# A nanobody against Bacillaceae thioredoxin

Target, thioredoxin from Bacillaceae: MQQVTKEQLQQSNYFLYIYTPLCGTCNLAKSMLLKMEQMQKQELFLEMNASLHPEFMQTYQIESVPCLLIKKDGELVEKMYAFRDVANIYQHLIMHRPELFSFQ

Starting nanobody, numbered sequentially along the chain: ELQLVESGGGLVQAGGSLTVSCAASGFNFRIGFLGWSRQAPGKERELVAMITPTGGTLYADTVEGRFTISRDNAKNTLYLQMNSLKPEDTAMYYCVALVRRISSRRPDATSYWGQGTQVTVSG

In silico complex, binder last:
């Protein structure tokens, strides 16, 4: 999972994992996202340390961490704060981006 | 009507092996994201294994190396082979499917669960 670049934030589509250091629930959420990348054999997620991006947090009204931000076709379509399990997370991703998962 | 029916549960000695199966109908099985969850008495449900339409697999750390998920698209059947079973593996095992329903409004993805099959590991 890579730290997001300015160029990547300009893309029309991405999944952005937002966290802070020393956050236990963030560590659990990240482990689930890494397992999803392993299962798919591809990089899916970019990551952002919220403490280093206060303007981004304010602009997108990120209320807490961990947060998975879903951008589709230039639009913020979901801010996900609940990381129940991998199947639940997949359900949210497939709902917005079915083409990434061979889901029609 | 979408249906998921688990079978193959039972009582097995620690160190033994067991295969549970899930017969699926009412959706396009070939493109489904499929998995197994389990719930022991008094515990939260735990995702045990998952398999993608392209054959990618994921396992919980507690079962990795001992359990194998597989699918047979010709029979619309999902399997979980459980080896080196431990008393801690005792649980109700549920088949899970993530299924997209196409409607005249918008695409939607919903998770479906079977009724479960009980696995009990003694010793």

All structures and binding outcomes here are computed predictions, not measurements.

## CDR2 and CDR3 at the target helices

The L98V+A109V design will presumably bind about as well as the starting nanobody, which remains the current lead. In CDR3, the shorter side chain at 98 trades target A87 for Q91. Binder A109 hydrogen-bonds through its backbone to target Q91, whereas V109 lies against target Q91, I94 and M95. These gains and losses may offset each other.

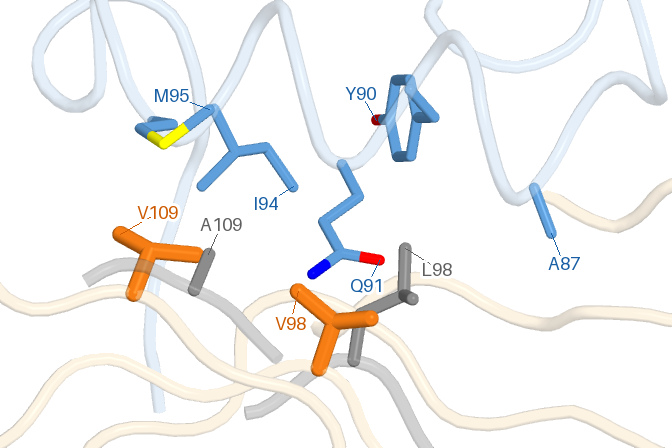
L98V+A109V beside target A87, Q91, I94 and M95, with old side chains in gray, new ones in orange and target residues in blue. Throughout, dashed lines are the polar contacts of just the one model drawn; only those that persist from model to model count as bonds in the text.

With T52F+V99I included, the binder is predicted to fall far short of the current lead. Binder T52 in CDR2 rests on target M39, and binder V99 only grazes target F103. The mutant cannot be placed reliably, so its contacts are unknown. A phenyl ring may be too bulky beside target M39, though V99I could also contribute.

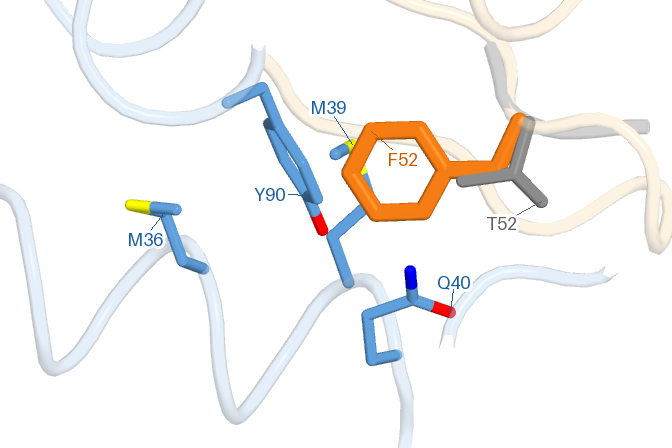
T52F laid onto the earlier design's pose, near target M36, M39, Q40 and Y90.

Taking the current lead as the baseline, I31A+G56S+L58D sharply lowers predicted affinity. Binder I31 and G56 make only glancing contact with target F103 and M39, respectively, but binder L58 sits against target K35, M39 and V86. No dependable pose emerges for the mutant. Putting a carboxylate against that largely nonpolar patch is a plausible cost, although the mutations are not tested separately.

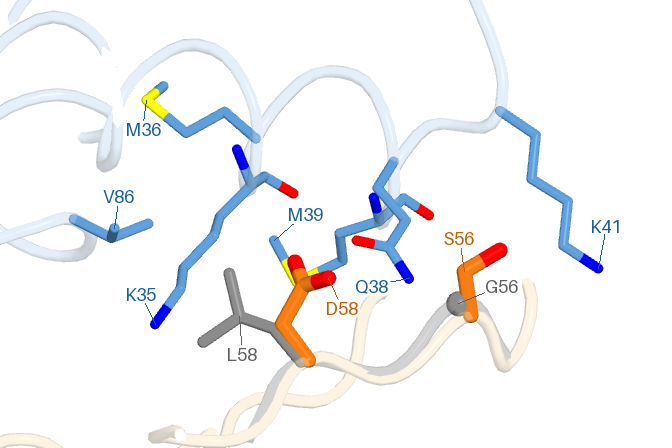
L58D and G56S laid onto the earlier design's pose, near target K35, M36, M39 and V86.

For T52N+L98V, modelled binding improves, and this design becomes the current lead. Binder N52 keeps threonine's contact with target M39 and adds hydrogen bonds to the target's M39 backbone and Q40. Binder V98 touches target Q91 as well as A87. Elsewhere, framework E44 gains a salt bridge to target R84, while binder M50 loses target M39. The amide's reach toward polar partners is an attractive explanation, but the gain belongs to the pair.

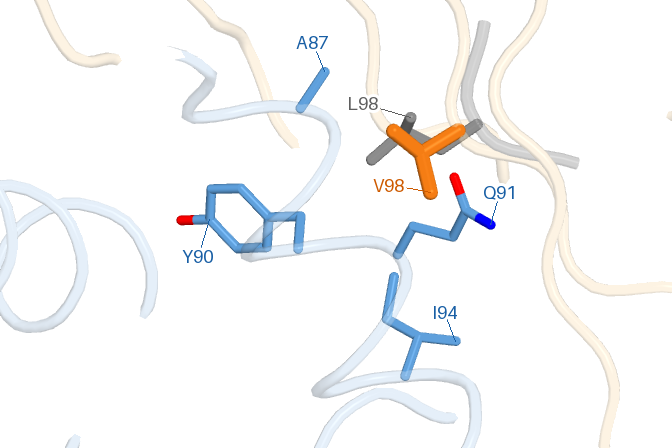
L98V beside target A87, Y90, Q91 and I94.

## CDR3 around target Q91 and I94, and the neighbouring loops

In the I31N+A109Y mutant, predicted target binding is diminished. Binder position 31 loses its faint contact with target F103. In the current lead, binder A109 nestles against target Q91, I94 and M95, with a backbone hydrogen bond to Q91. The mutant adopts a different pose, in which Y109 bonds to target N88 and meets Q91, H92 and M95. This suggests that the ring does not fit the original arrangement.

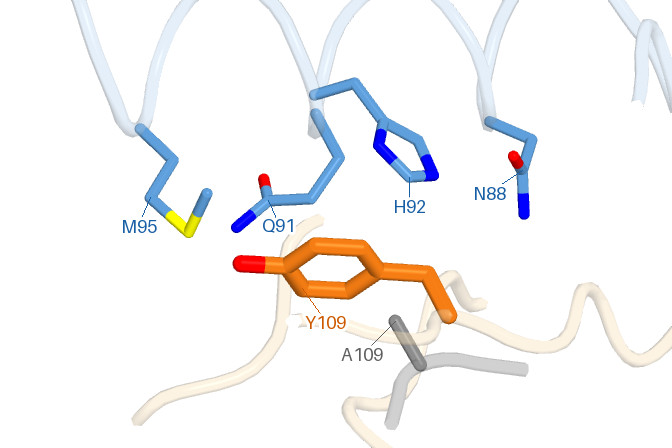
A109Y with the old binder laid onto the new pose, near target N88, Q91, H92 and M95.

The R100L+I102M design is expected to bind on par with the current lead and is not carried forward. Binder R100 leans on target I94 and P98, while L100 keeps I94 and reaches target F103. Binder I102 touches target Q104, but M102 finds no stable partner, and binder P53 loses target F103. The new nonpolar contact may simply balance these losses.

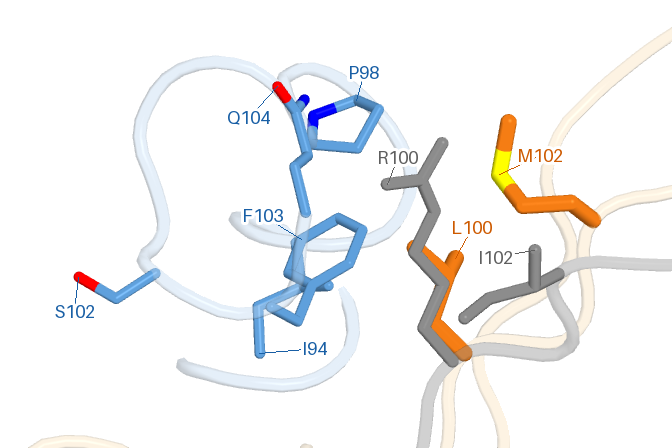
R100L+I102M beside target I94, P98, F103 and Q104.

With N52T+S111Q in place, the binder is predicted to track the current lead closely, so the lead stands. Binder T52 still touches target M39 but lacks asparagine's hydrogen bonds. Binder Q111 hydrogen-bonds to target Q91 without the additional backbone bond of S111. The salt bridge to target R84 also goes. New contacts from binder L47 and L58 to target A87 and V86, respectively, may compensate.

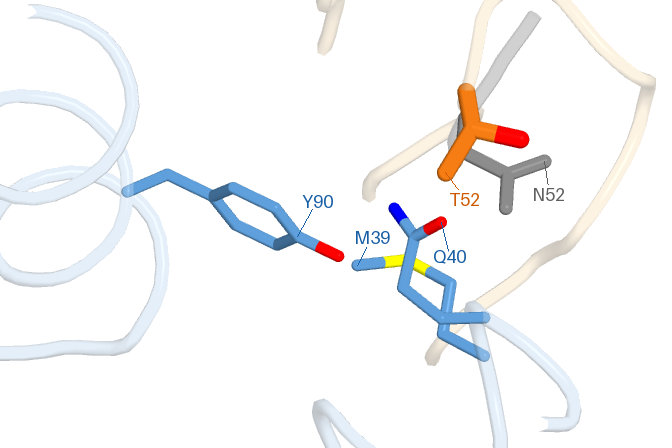
N52T beside target M39, Q40 and Y90.

Against the current lead, A109V+S111V raises computed affinity, and both mutations are carried forward. Binder V109 retains alanine's backbone hydrogen bond to target Q91 and its contacts with Q91, I94 and M95. Binder V111 gives up serine's hydrogen bonds and instead sits against target A87 and Q91. Compact, branched side chains probably cover this helix face more fully without crowding it. A109V brought no net gain alongside L98V earlier, which hints that V111 or the changed background matters.

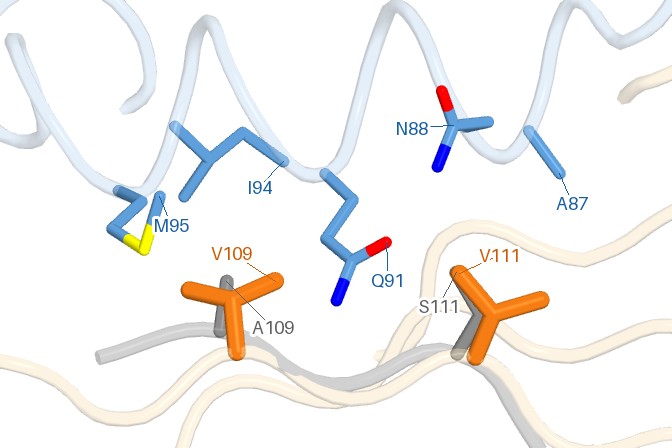
A109V+S111V beside target A87, Q91, I94 and M95.

For R30N+V109M, predicted binding deteriorates severely relative to the current lead. Binder R30 has no lasting target contact to lose, whereas V109 is seated on target Q91, I94 and M95. The mutant has no trustworthy pose to inspect. Methionine may be too long for that seat, though an indirect effect of R30N cannot be excluded.

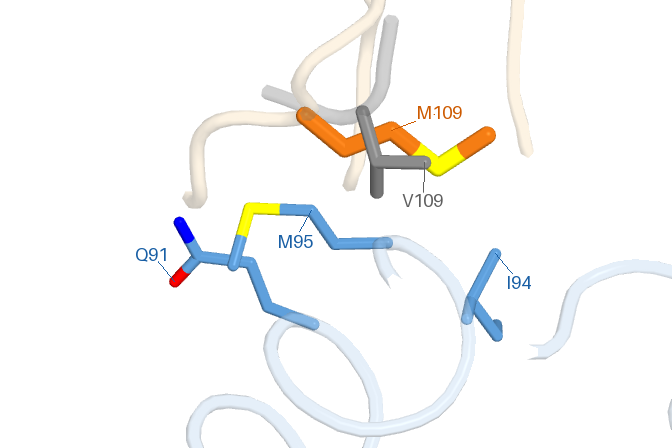
V109M with target Q91, I94 and M95.

## The surface from target M39 to M95

In the F33V+T110N mutant, modelled target binding is enhanced, making it the current lead. Binder F33 in CDR1 spans target M39, Q40, Y90, I94, F101 and F103, of which V33 keeps only Y90 and F103. Binder position 110 just brushes target Q91 before and after. Meanwhile, binder M50 gains target M39 and A87, and binder L58 loses target M32. Removing the ring may let its neighbours settle more closely, but the contacts do not clearly explain the gain.

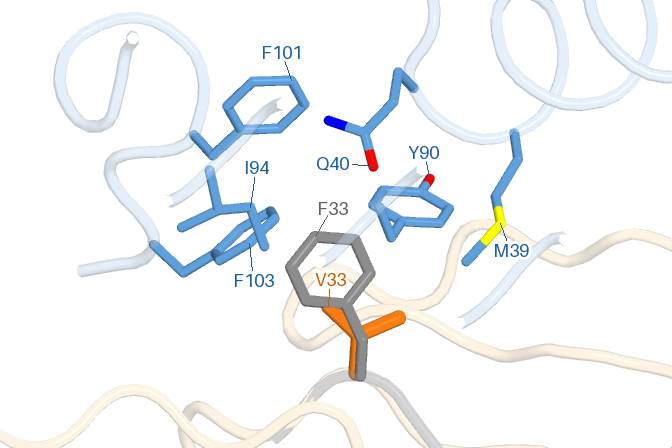
F33V among target M39, Q40, Y90, I94, F101 and F103.

The M50V+R100L+V109W design will presumably bind far more weakly than the current lead. Binder V50 keeps target M39 and Y90 but loses methionine's reach to V86 and A87. Binder position 100 leaves target P98 and only skims Q104. The pose shifts, and binder W109 abandons valine's site on target Q91, I94 and M95 for P98, E99, S102 and Q104. Too little side chain at 50 and too much at 109 could both contribute.

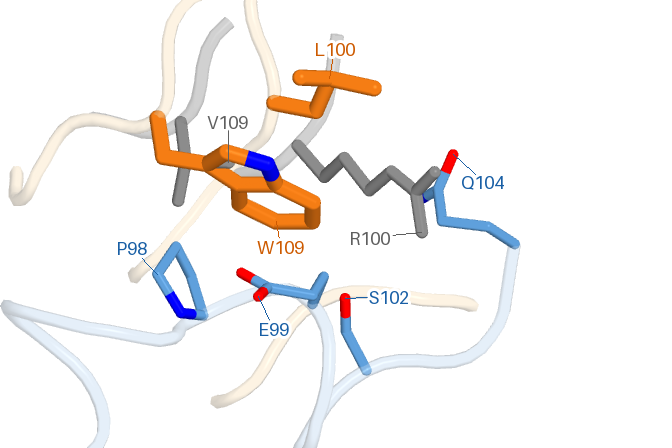
V109W and R100L with the old binder laid onto the new pose, near target P98, E99, S102 and Q104.

Carrying T54W+V109Q, the binder is predicted to underperform the current lead by a wide margin. Binder T54 hardly reaches target F103, while W54 lies against both K41 and F103. Binder Q109, however, keeps none of valine's contacts, including the backbone bond to target Q91. The pose shifts, separating binder V33 from target Y90 and binder E44 from target R84. Added contact at the edge apparently cannot replace the hold on the helix.

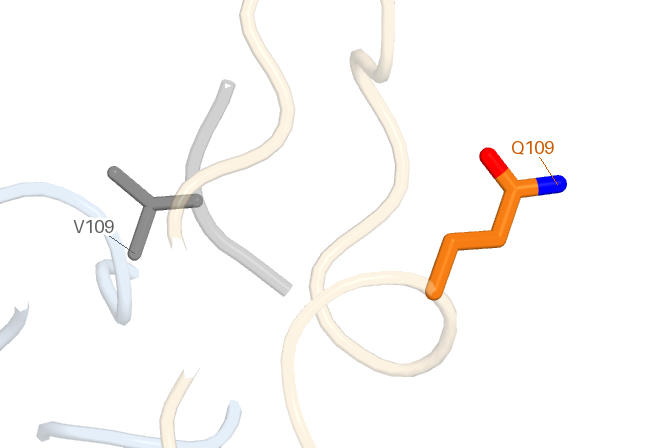
V109Q with the old binder laid onto the new pose, and no target residue close enough to draw.

With the current lead as the baseline, R100L+V109F greatly lowers predicted affinity. Binder L100 loses arginine's contact with target P98 and finds no steady replacement. Binder F109 preserves the backbone bond to target Q91, but its ring meets I94 and F103, giving up the packing against Q91 and M95. The salt bridge to target R84 disappears too. Since R100L was tolerated alongside I102M, bulk at 109 is the likelier cause.

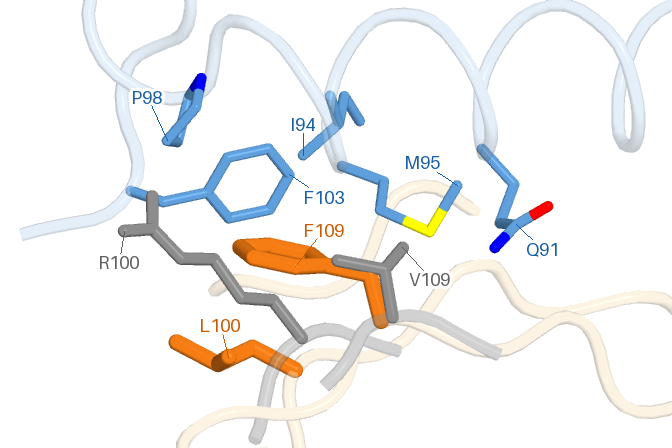
R100L+V109F beside target Q91, I94, M95, P98 and F103.

For N52T+V111S, computed binding deteriorates steeply relative to the current lead. Binder T52 loses the hydrogen bonds to target M39 and Q40, and binder S111 exchanges valine's packing against target A87 and Q91 for a hydrogen bond to Q91. Binder E44 again parts from target R84. N52T made little difference when paired with S111Q, so losing V111, or both residues together, may be what hurts here.

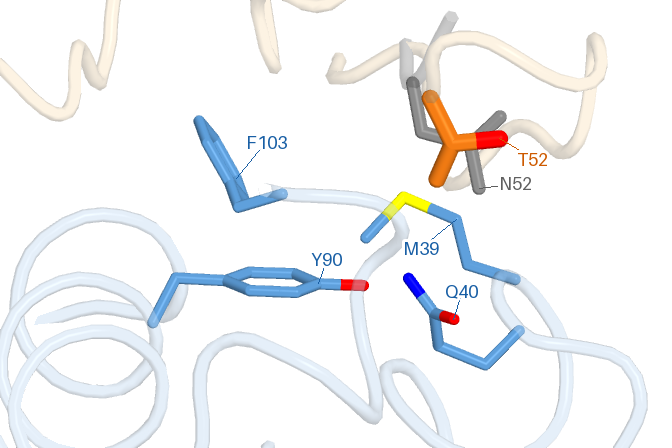
N52T beside target M39, Q40, Y90 and F103.

## The target's C-terminal tail

In the R30L+R100L+N110T mutant, predicted target binding is enhanced, and it becomes the current lead. Binder R30 only grazes target Q104, whereas L30 rests against F103 and Q104. Binder position 100 moves from target P98 to F103, and the restored T110 stays marginal to target Q91. Binder I31 also gains a backbone-to-backbone hydrogen bond with target Q104, and binder P53 reaches target S102. The leucines plausibly hold the aromatic tail together, which would fit the lack of gain in earlier designs carrying R100L without L30.

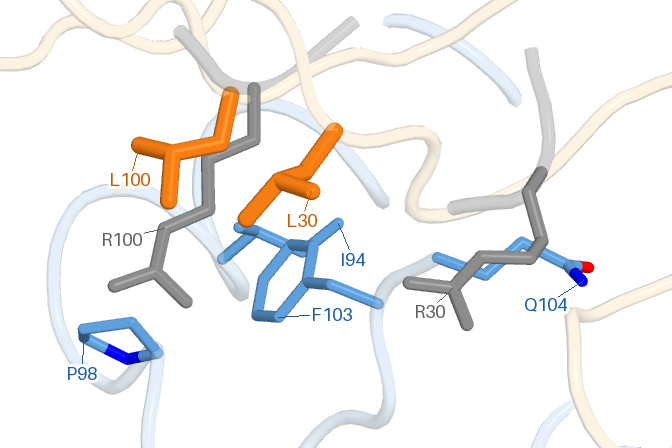
R30L and R100L beside target I94, P98, F103 and Q104.

The P53L+T57V design is expected to bind more weakly than the current lead and is dropped. Binder L53 meets target S102, F103 and Q104 just as proline does, and binder position 57 remains at the fringe of target M39. Binder L58 loses target M32, but the contacts otherwise explain little. Proline's rigidity may help shape CDR2.

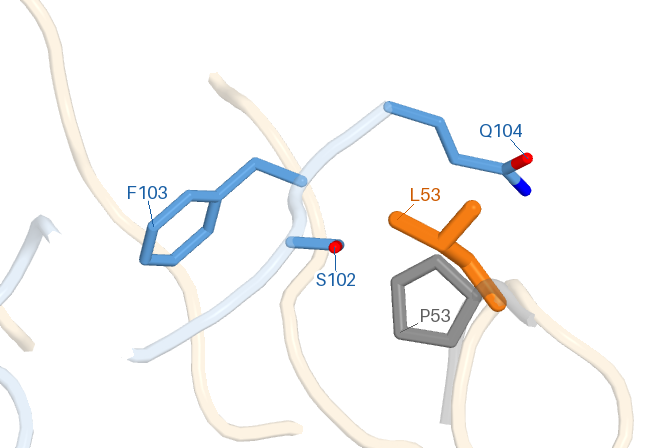
P53L beside target S102, F103 and Q104.

## The interface as a whole

The best design overall carries R30L+F33V+T52N+L98V+A109V+S111V and is predicted to bind far better than the starting nanobody, with a confidently modelled interface.

Final sequence: ELQLVESGGGLVQAGGSLTVSCAASGFNFLIGVLGWSRQAPGKERELVAMINPTGGTLYADTVEGRFTISRDNAKNTLYLQMNSLKPEDTAMYYCVAVVLRISSRRPDVTVYWGQGTQVTVSG

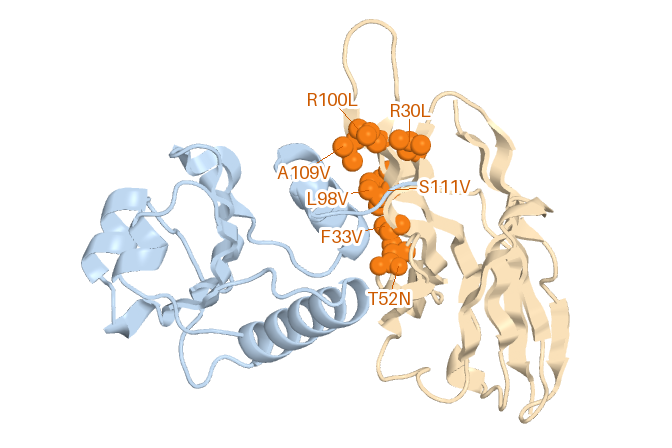
The whole final complex, with the target in pale blue, the binder in pale orange and side chains that differ from the start as orange spheres.

The predictions favor compact nonpolar side chains along the target helix from A87 to M95, supplied by valines at binder 98, 109 and 111, with a backbone hydrogen bond from 109 to target Q91. Around target M39, they favor a modest valine at binder 33, the longer hydrophobic M50 and L58, and an asparagine at 52 that can bond to the target's M39 backbone and Q40. At the target's tail, they favor leucines at binder 30 and 100 and proline at 53, all against F103. Acidic binder residues complete the interface, E44 pairing with target R84, and D61 and E64 with target K35.

Because every mutation came with others, these preferences are inferences. The clearest thing to avoid is a long or aromatic side chain at binder 109, where every design with Y, M, W, Q or F is predicted to bind more weakly. More tentatively, the predictions argue against a ring at binder 52, a charge at 58, a shorter side chain at 50, a return to serine at 111, and replacing the proline at 53.